We started from a two-helix minibinder of 93 residues, aimed at a phage tail assembly protein known from marine sediment metagenome data. Every structure and every change in binding described here came from a structure prediction model's confidence in the interface, not from a measurement. The sequence given for the target may be only one domain of it.

The target: MEEIESKVPKLEIDAKNRIVEQTKEIPLIVNGKKTMITIRKLSTGVRNKIRSECSKTTILGGQPQVKVDELEIQEKILAKAIVKAPFEISVEGIKSLPCEVTDYIFEAYTLFAEPTLKKNLE

The starting binder: SILRRIQIYNLKQNKKELEQEIEALKKIIKALEKILEKMKGLTSKKGKKEYKKEKKNLETKKTLLKMTKEDWKEVDEDLKKAQRQLREEERRA

Backbone model:
Amino acid sequence: MEEIESKVPKLEIDAKNRIVEQTKEIPLIVNGKKTMITIRKLSTGVRNKIRSECSKTTILGGQPQVKVDELEIQEKILAKAIVKAPFEISVEGIKSLPCEVTDYIFEAYTLFAEPTLKKNLE
Amino acid sequence: SILRRIQIYNLKQNKKELEQEIEALKKIIKALEKILEKMKGLTSKKGKKEYKKEKKNLETKKTLLKMTKEDWKEVDEDLKKAQRQLREEERRA
Repeated sequence: MEEIESKVPKLEIDAKNRIVEQTKEIPLIVNGKKTMITIRKLSTGVRNKIRSECSKTTILGGQPQVKVDELEIQEKILAKAIVKAPFEISVEGIKSLPCEVTDYIFEAYTLFAEPTLKKNLE
Repeated sequence: SILRRIQIYNLKQNKKELEQEIEALKKIIKALEKILEKMKGLTSKKGKKEYKKEKKNLETKKTLLKMTKEDWKEVDEDLKKAQRQLREEERRA
């Protein structure tokens, strides 16, 4: 234990604190049993790519109109952000979940991963 | 294409951030592997519990590295596409 802290570069391994901050465990009840889901933060570029893929701009009568599929964004974000779960981690697996489960996970992700980004964009 | 050049700049910055994250994860994984080798000799109940905890932590970090490399590949492909599009736009001008 002491050897860990003395040999690891300061920046990467004040590690116990910083790595815990990169992931979060959230509980989910599966068949009456508590199971932990692990989520991670996404880079700005990955989030921007997902939003771009789910956004379509059309020109109607010379006026630009932007259509955004927020559900598709949510599903793609979760497929990238979930590290470990008792279900298939993919857009298809996320689509098969009850919406209350998906909403619960996404709310936890947002509170964990995006609070600073939301403030900066406002 | 000014917009294309801005897109390329942002993709390059994102790619660089992902490379830094990958390198940091590789260092952490190597450190954890060394730590786990030293912890194999622990015989106490507390020591064995800590070994299992750190082994799970190592597996999480390996998964994070894999996912971060996949993110890097996607950004790299987007960058190459944007660069090809810029070259085509400059030929037309």

How did that starting design sit on the target? The model could not say with any confidence, so we had no trustworthy contacts to describe, and this design served as our first template.

The first variant carried N14D/D71R/E74R. Asn14 sat in the binder's first helix, Asp71 and Glu74 in its second, and none had a contact we could trust. Versus the template, N14D/D71R/E74R was predicted to bind worse, so the template stayed as it was. The new side chains had no reliable placement either, so the contacts could not explain the drop.

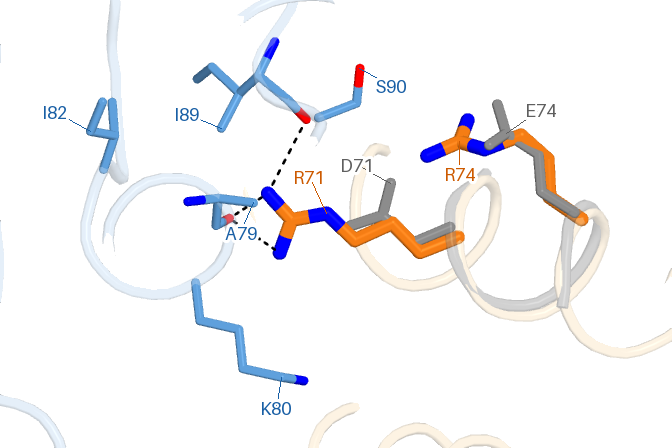
The D71R/E74R substitutions near target residues Ala79, Lys80, Ile82, Ile89 and Ser90, with the old side chains in gray, the new ones in orange and the target's in blue. Throughout, dashed lines are the polar contacts of just the one model drawn; only those that persist from model to model count as bonds in the text.

Next came E21K/K27Q/K56M, with two substitutions in the first helix and one, at Lys56, in the second. Again, the old residues had no dependable contacts. As far as binding the target went, E21K/K27Q/K56M was predicted to be detrimental, and we kept the template. The pose remained uncertain, so we could not assign a cause to any of the three.

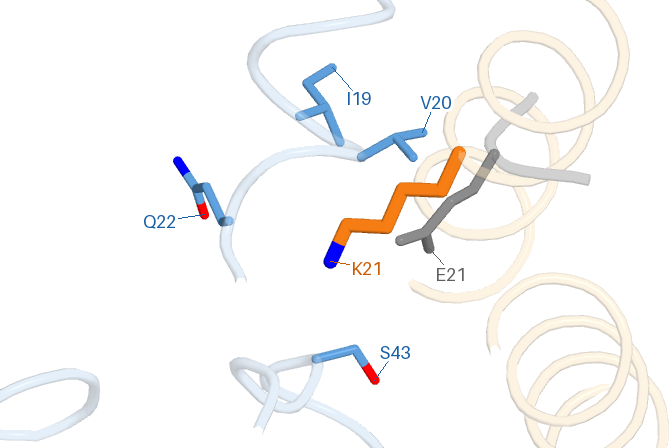
The E21K substitution, drawn with target residues Ile19, Val20, Gln22 and Ser43.

We then tried K27I/I28V, two neighbors in the first helix, still with no trusted contacts beforehand. So here's the deal with the K27I/I28V variant: it was predicted to bind the target far better, and it became the new template. The model now placed the binder with confidence. Ile27 lay against the target's Glu12 and Ala15, and Val28 against Ala15 and Lys16. Trading a charged lysine for a nonpolar isoleucine probably suited the surface around Ala15, though the two substitutions were never separated.

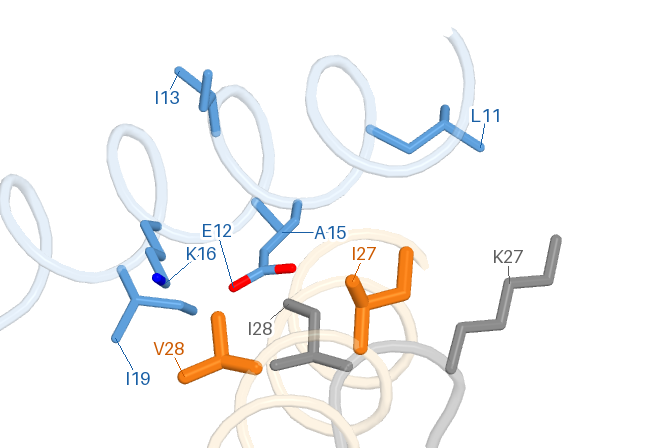
The K27I/I28V substitutions beside target residues Leu11, Glu12, Ile13, Ala15, Lys16 and Ile19.

With a pose to look at, we turned to the second helix and T60Y/T68E/E74Y. Thr60 had come only lightly near the target's Thr38, Val83 and Lys84, Thr68 had grazed Arg40, and Glu74 had formed a salt bridge with Lys80. Assuming the binder acquired T60Y/T68E/E74Y, the complex was predicted to be far less stable, so the template held. The confident pose was gone. Losing the negative charge opposite Lys80 may have contributed, but three substitutions came together.

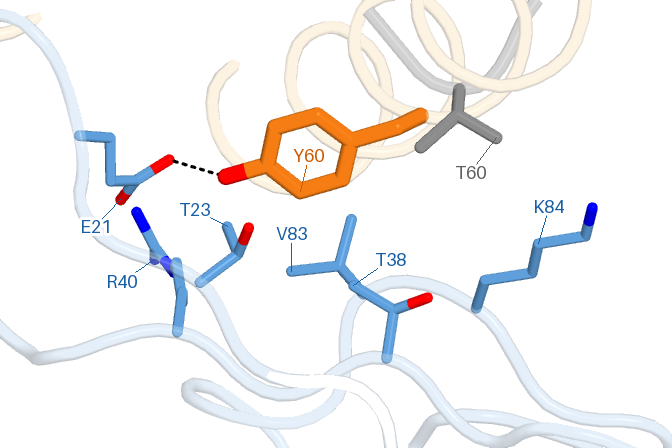
The T60Y substitution, with target residues Glu21, Thr23, Thr38, Arg40, Val83 and Lys84.

The following variant was A24V/A31L/M67F. In the first helix, Ala24 had rested on the target's Ala15, Arg18 and Ile19, and Ala31 on Glu12. In the second, Met67 had covered Arg40 and Val83. One would have expected this variant, compared with the template, to bind the target much more weakly, and we did not carry it forward. No reliable pose survived. The added bulk at the two alanines may have been hard to fit, but nothing here isolated it.

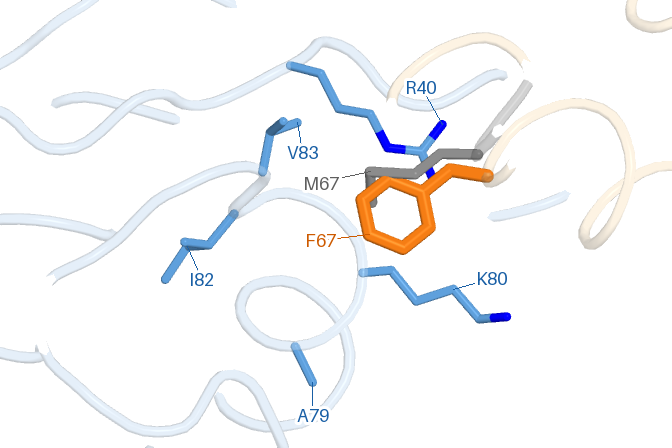
The M67F substitution, with target residues Arg40, Ala79, Lys80, Ile82 and Val83.

We returned to position 14, this time with N14D alone. Asn14 had made a hydrogen bond to the target's Ser43. Here N14D raised predicted binding, and Asp14 went into the template. The aspartate side chain now hydrogen-bonded to the backbone of Gly45 instead. That exchange probably favored the charged side chain, and since this was a single substitution, the predicted gain belonged to it.

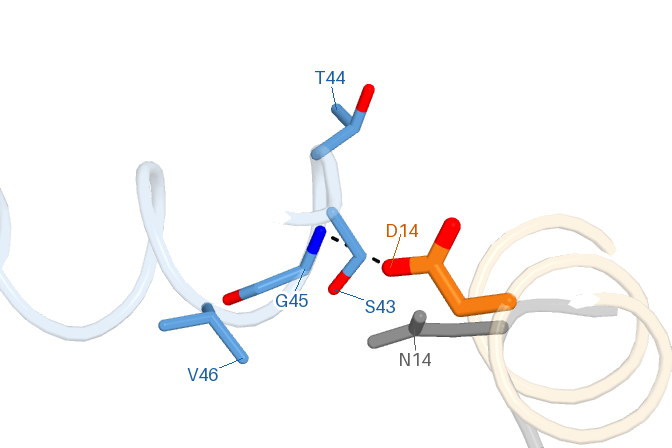
The N14D substitution, with target residues Ser43, Thr44, Gly45 and Val46.

What about an aromatic residue at the same place? The variant was D14Y/A31R, replacing the aspartate that held Gly45's backbone and the alanine that lay on Glu12. Versus the template, D14Y/A31R was predicted to bind far worse, and the template was unchanged. Its pose could not be trusted. Tyrosine lacks aspartate's charge and is much larger, which may have cost the Gly45 contact. An arginine facing Glu12 looked reasonable on charge, yet it did not rescue the pair.

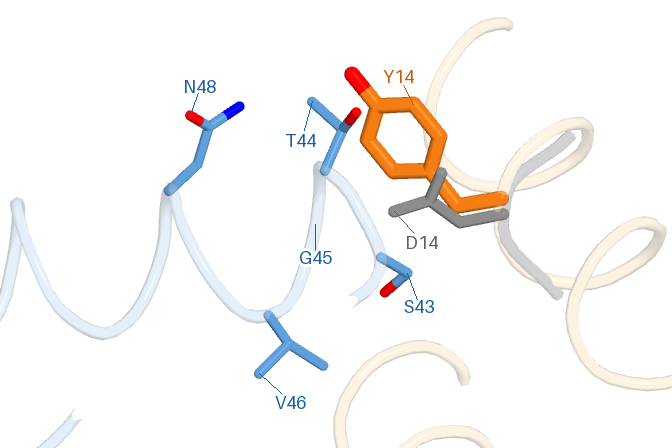
The D14Y substitution laid onto the earlier pose, with target residues Ser43, Thr44, Gly45, Val46 and Asn48.

Back in the middle of the first helix, we tried A24K/L25A. Ala24 had touched the target's Ala15, Arg18 and Ile19, while Leu25 had pressed against Ile19. As far as binding the target went, A24K/L25A was predicted to be strongly detrimental, so it was set aside. The binder shifted, and neither new residue kept a steady contact. Glu21 also lost its salt bridge with Arg18 and its contact with Gln22, though Val28 gained Ile19. A lysine near Arg18 probably brought unfavorable like charges, and alanine offered Ile19 less nonpolar surface than leucine had.

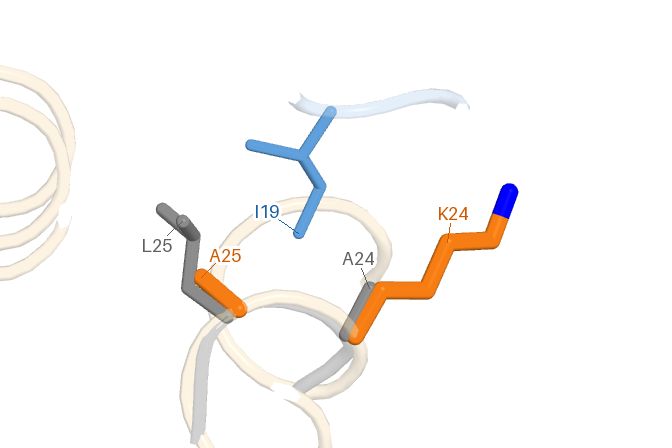
The A24K/L25A substitutions near target residue Ile19, with the old binder laid onto the new pose.

Then came E59D, in the second helix, where Glu59 had no steady contact with the target. So here's the deal with the E59D variant: it was predicted to bind the target about the same, and the template stayed put. Asp59 touched nothing steadily either. Swapping one acidic residue for another away from the interface would plausibly matter little.

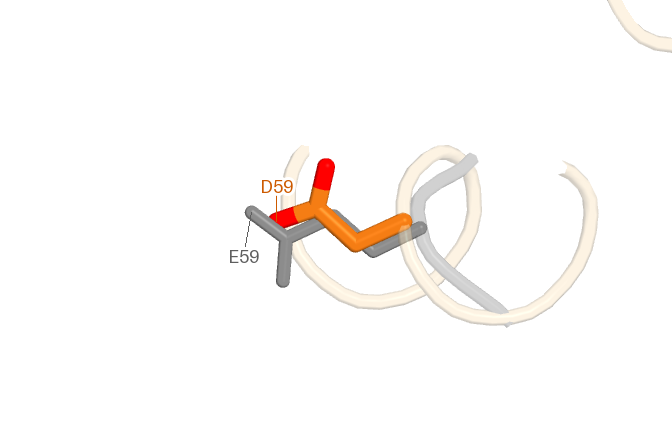
The E59D substitution, with no target residue close enough to be drawn.

The next variant combined Q20A/E21Q/K56N. Gln20 had hydrogen-bonded to the target's Arg18, Glu21 had formed a salt bridge with Arg18 and also touched Gln22, and Lys56 had hovered near Lys84. Assuming the binder acquired Q20A/E21Q/K56N, the complex was predicted to be more stable, and all three entered the template. Ala20 now lay against Arg18, Gln21 kept Gln22 but not the salt bridge, and Asn56 stayed only lightly near Lys84. Asp14 also gained contact with Ser43. Removing a positive charge near Lys84 may have helped, but the contacts did not clearly explain the gain.

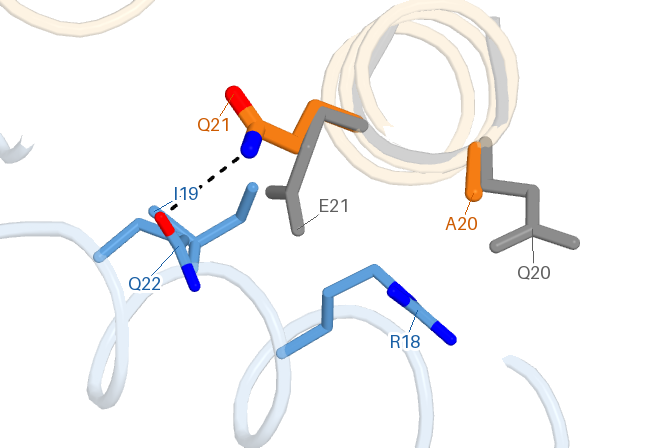
The Q20A/E21Q substitutions, with target residues Arg18, Ile19 and Gln22.

We moved to V75Y in the second helix, where Val75 had only grazed the target's Ser43 and Val46. One would have expected the V75Y variant, compared with the template, to bind the target far more weakly, and valine was retained. The model lost its confident pose. Tyrosine's extra size was the likeliest problem at this close spot.

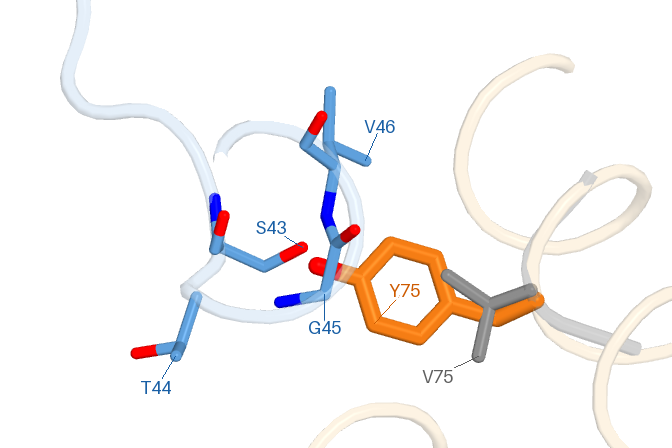
The V75Y substitution laid onto the earlier pose, with target residues Ser43, Thr44, Gly45 and Val46.

In the first helix, V28S/A31V replaced a valine resting on the target's Ala15 and Lys16 and an alanine resting on Glu12. Here V28S/A31V lowered predicted binding by a wide margin, and the template carried on unaltered. Ser28 had no steady contact, while Val31 still met Glu12. Nearby, Ala24 and Lys61 let go of Ile19, and Ile27 let go of Leu11. Polar serine probably suited Ala15 less well than valine, although A31V may have played a part.

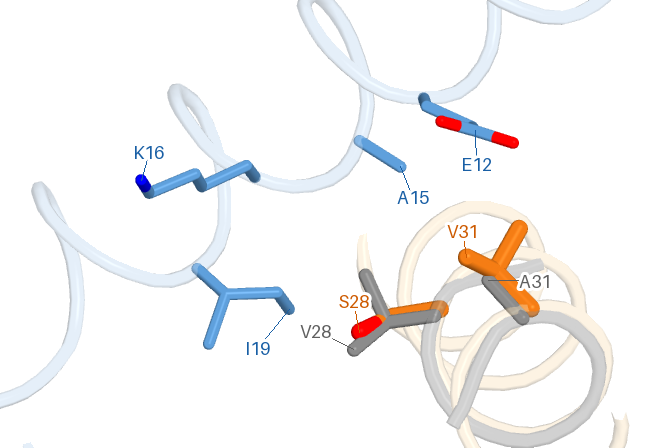
The V28S/A31V substitutions, with target residues Glu12, Ala15, Lys16 and Ile19.

A gentler pair followed, A24M/L25I, at the residues covering Ala15, Arg18 and Ile19. Versus the template, A24M/L25I was predicted to bind worse, so alanine and leucine remained. Met24 kept Ala15 and Arg18 but lost Ile19, which Ile25 still reached. Asp14 gained a hydrogen bond to Ser43 and Val28 gained Ile19, while Gln21 lost Gln22. The larger methionine may have fitted less neatly than alanine.

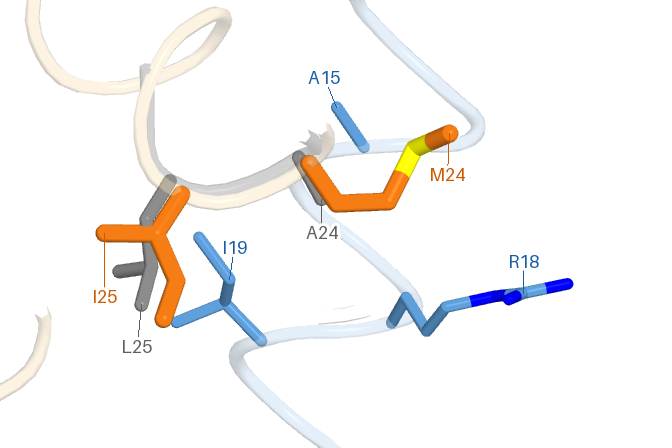
The A24M/L25I substitutions, with target residues Ala15, Arg18 and Ile19.

Next was K61G in the second helix, where Lys61 had laid its side chain against the target's Ile19. As far as binding the target went, K61G was predicted to be severely detrimental, and we kept the lysine. Gly61 only skimmed Ile19. Glu17 lost its salt bridge with Arg18, and Gln21 lost Gln22. Asp14 traded its packing against Ser43 for a hydrogen bond, and Val28 gained Ile19. Glycine has no side chain to cover Ile19, and it may also have loosened the helix.

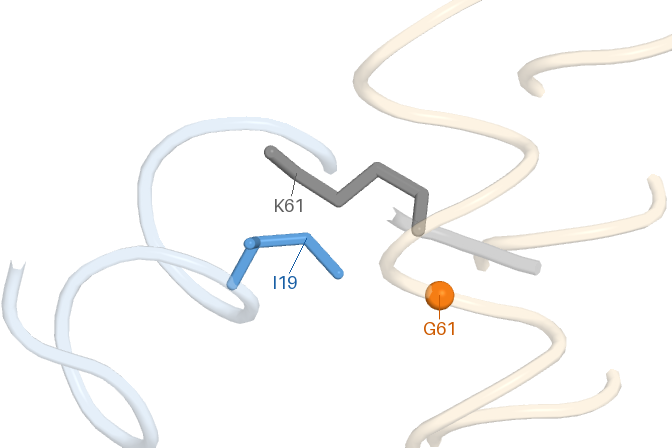
The K61G substitution beside target residue Ile19.

We then tried A20Q/M67A. Ala20 had rested on the target's Arg18, and Met67 had covered Arg40, Lys80 and Val83. So here's the deal with the A20Q/M67A variant: it was predicted to bind the target worse, and the template was kept. Gln20 regained a hydrogen bond to Arg18, but Ala67 barely met Arg40. Val28 gained Ile19, and Glu17 lost its salt bridge with Arg18. Alanine was probably too small to replace methionine's broad contact.

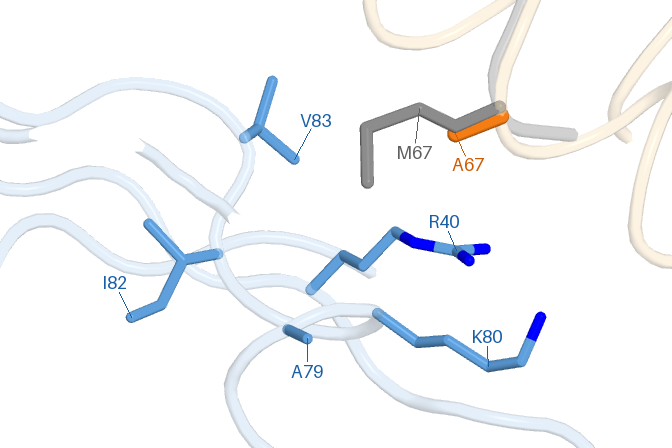
The M67A substitution, with target residues Arg40, Ala79, Lys80, Ile82 and Val83.

At position 63, T63I replaced a threonine that touched the target's Val83. Assuming the binder acquired T63I, the complex was predicted to be about as stable as before, and threonine stayed in the template. Ile63 met Val83 too, while Ile27 lost Leu11 and Met67 lost Lys80. Both side chains could offer Val83 some nonpolar surface, which may be why little changed.

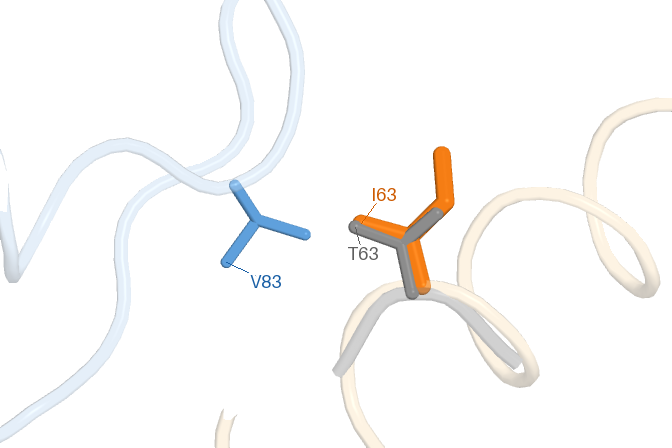
The T63I substitution beside target residue Val83.

Then there was D71S. Asp71 had formed a salt bridge with the target's Arg40 and also touched Val46. One would have expected the D71S variant, compared with the template, to bind the target far more weakly, and aspartate stayed. No confident pose remained. Serine is uncharged, so it could not replace the salt bridge, and that loss was the likely reason.

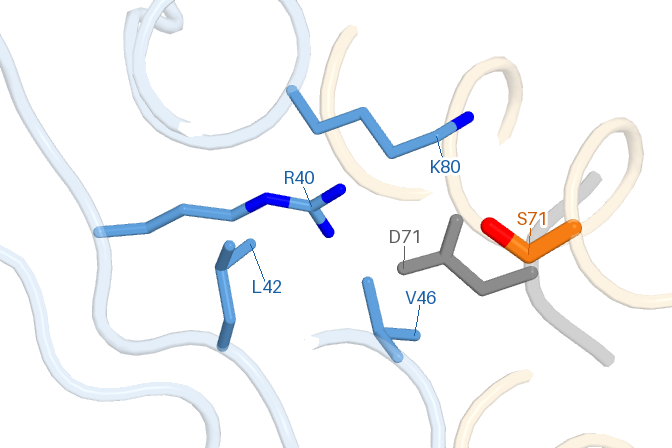
The D71S substitution, with target residues Arg40, Leu42, Val46 and Lys80.

The overall best design was therefore the template carrying K27I/I28V, N14D and Q20A/E21Q/K56N, predicted to bind far better than the starting binder.

The final binder: SILRRIQIYNLKQDKKELEAQIEALKIVIKALEKILEKMKGLTSKKGKKEYKKEKNNLETKKTLLKMTKEDWKEVDEDLKKAQRQLREEERRA

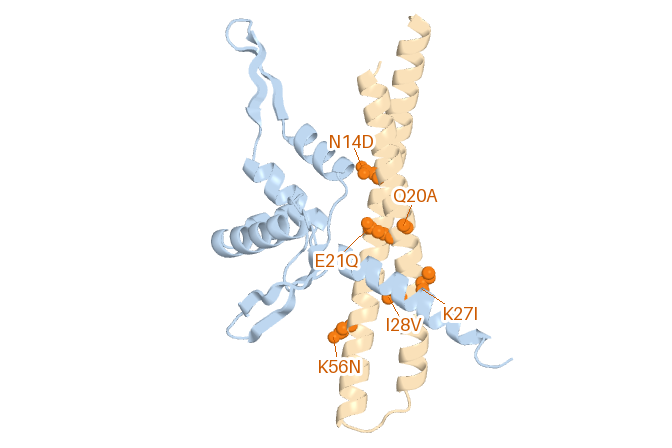
The whole final complex, with the target in pale blue, the binder in pale orange and the side chains that differ from the start as orange spheres.

So what did this target want from a binder? In the first helix, the predictions favored nonpolar residues at 25, 27 and 28, against Leu11, Ala15 and Ile19, with small alanine at 24 and 31. Larger or charged replacements at those two alanines never helped, though they were always tested in company. At position 14, the predictions favored aspartate, reaching Ser43 and Gly45's backbone.

In the second helix, they favored aspartate at 71 opposite Arg40, lysine at 61 over Ile19, and valine rather than tyrosine at 75. Methionine at 67 appeared useful for covering Arg40, Lys80 and Val83, while 63 tolerated either threonine or isoleucine. Glu74 and Asp78 formed salt bridges with Lys49, and Glu74 also with Lys80. Keeping acids there looked sensible, but Glu74 was changed only alongside other residues and Asp78 not at all. Above all, the predictions advised against giving up the acid at 71, trimming the side chain at 61, or forcing an aromatic into 75.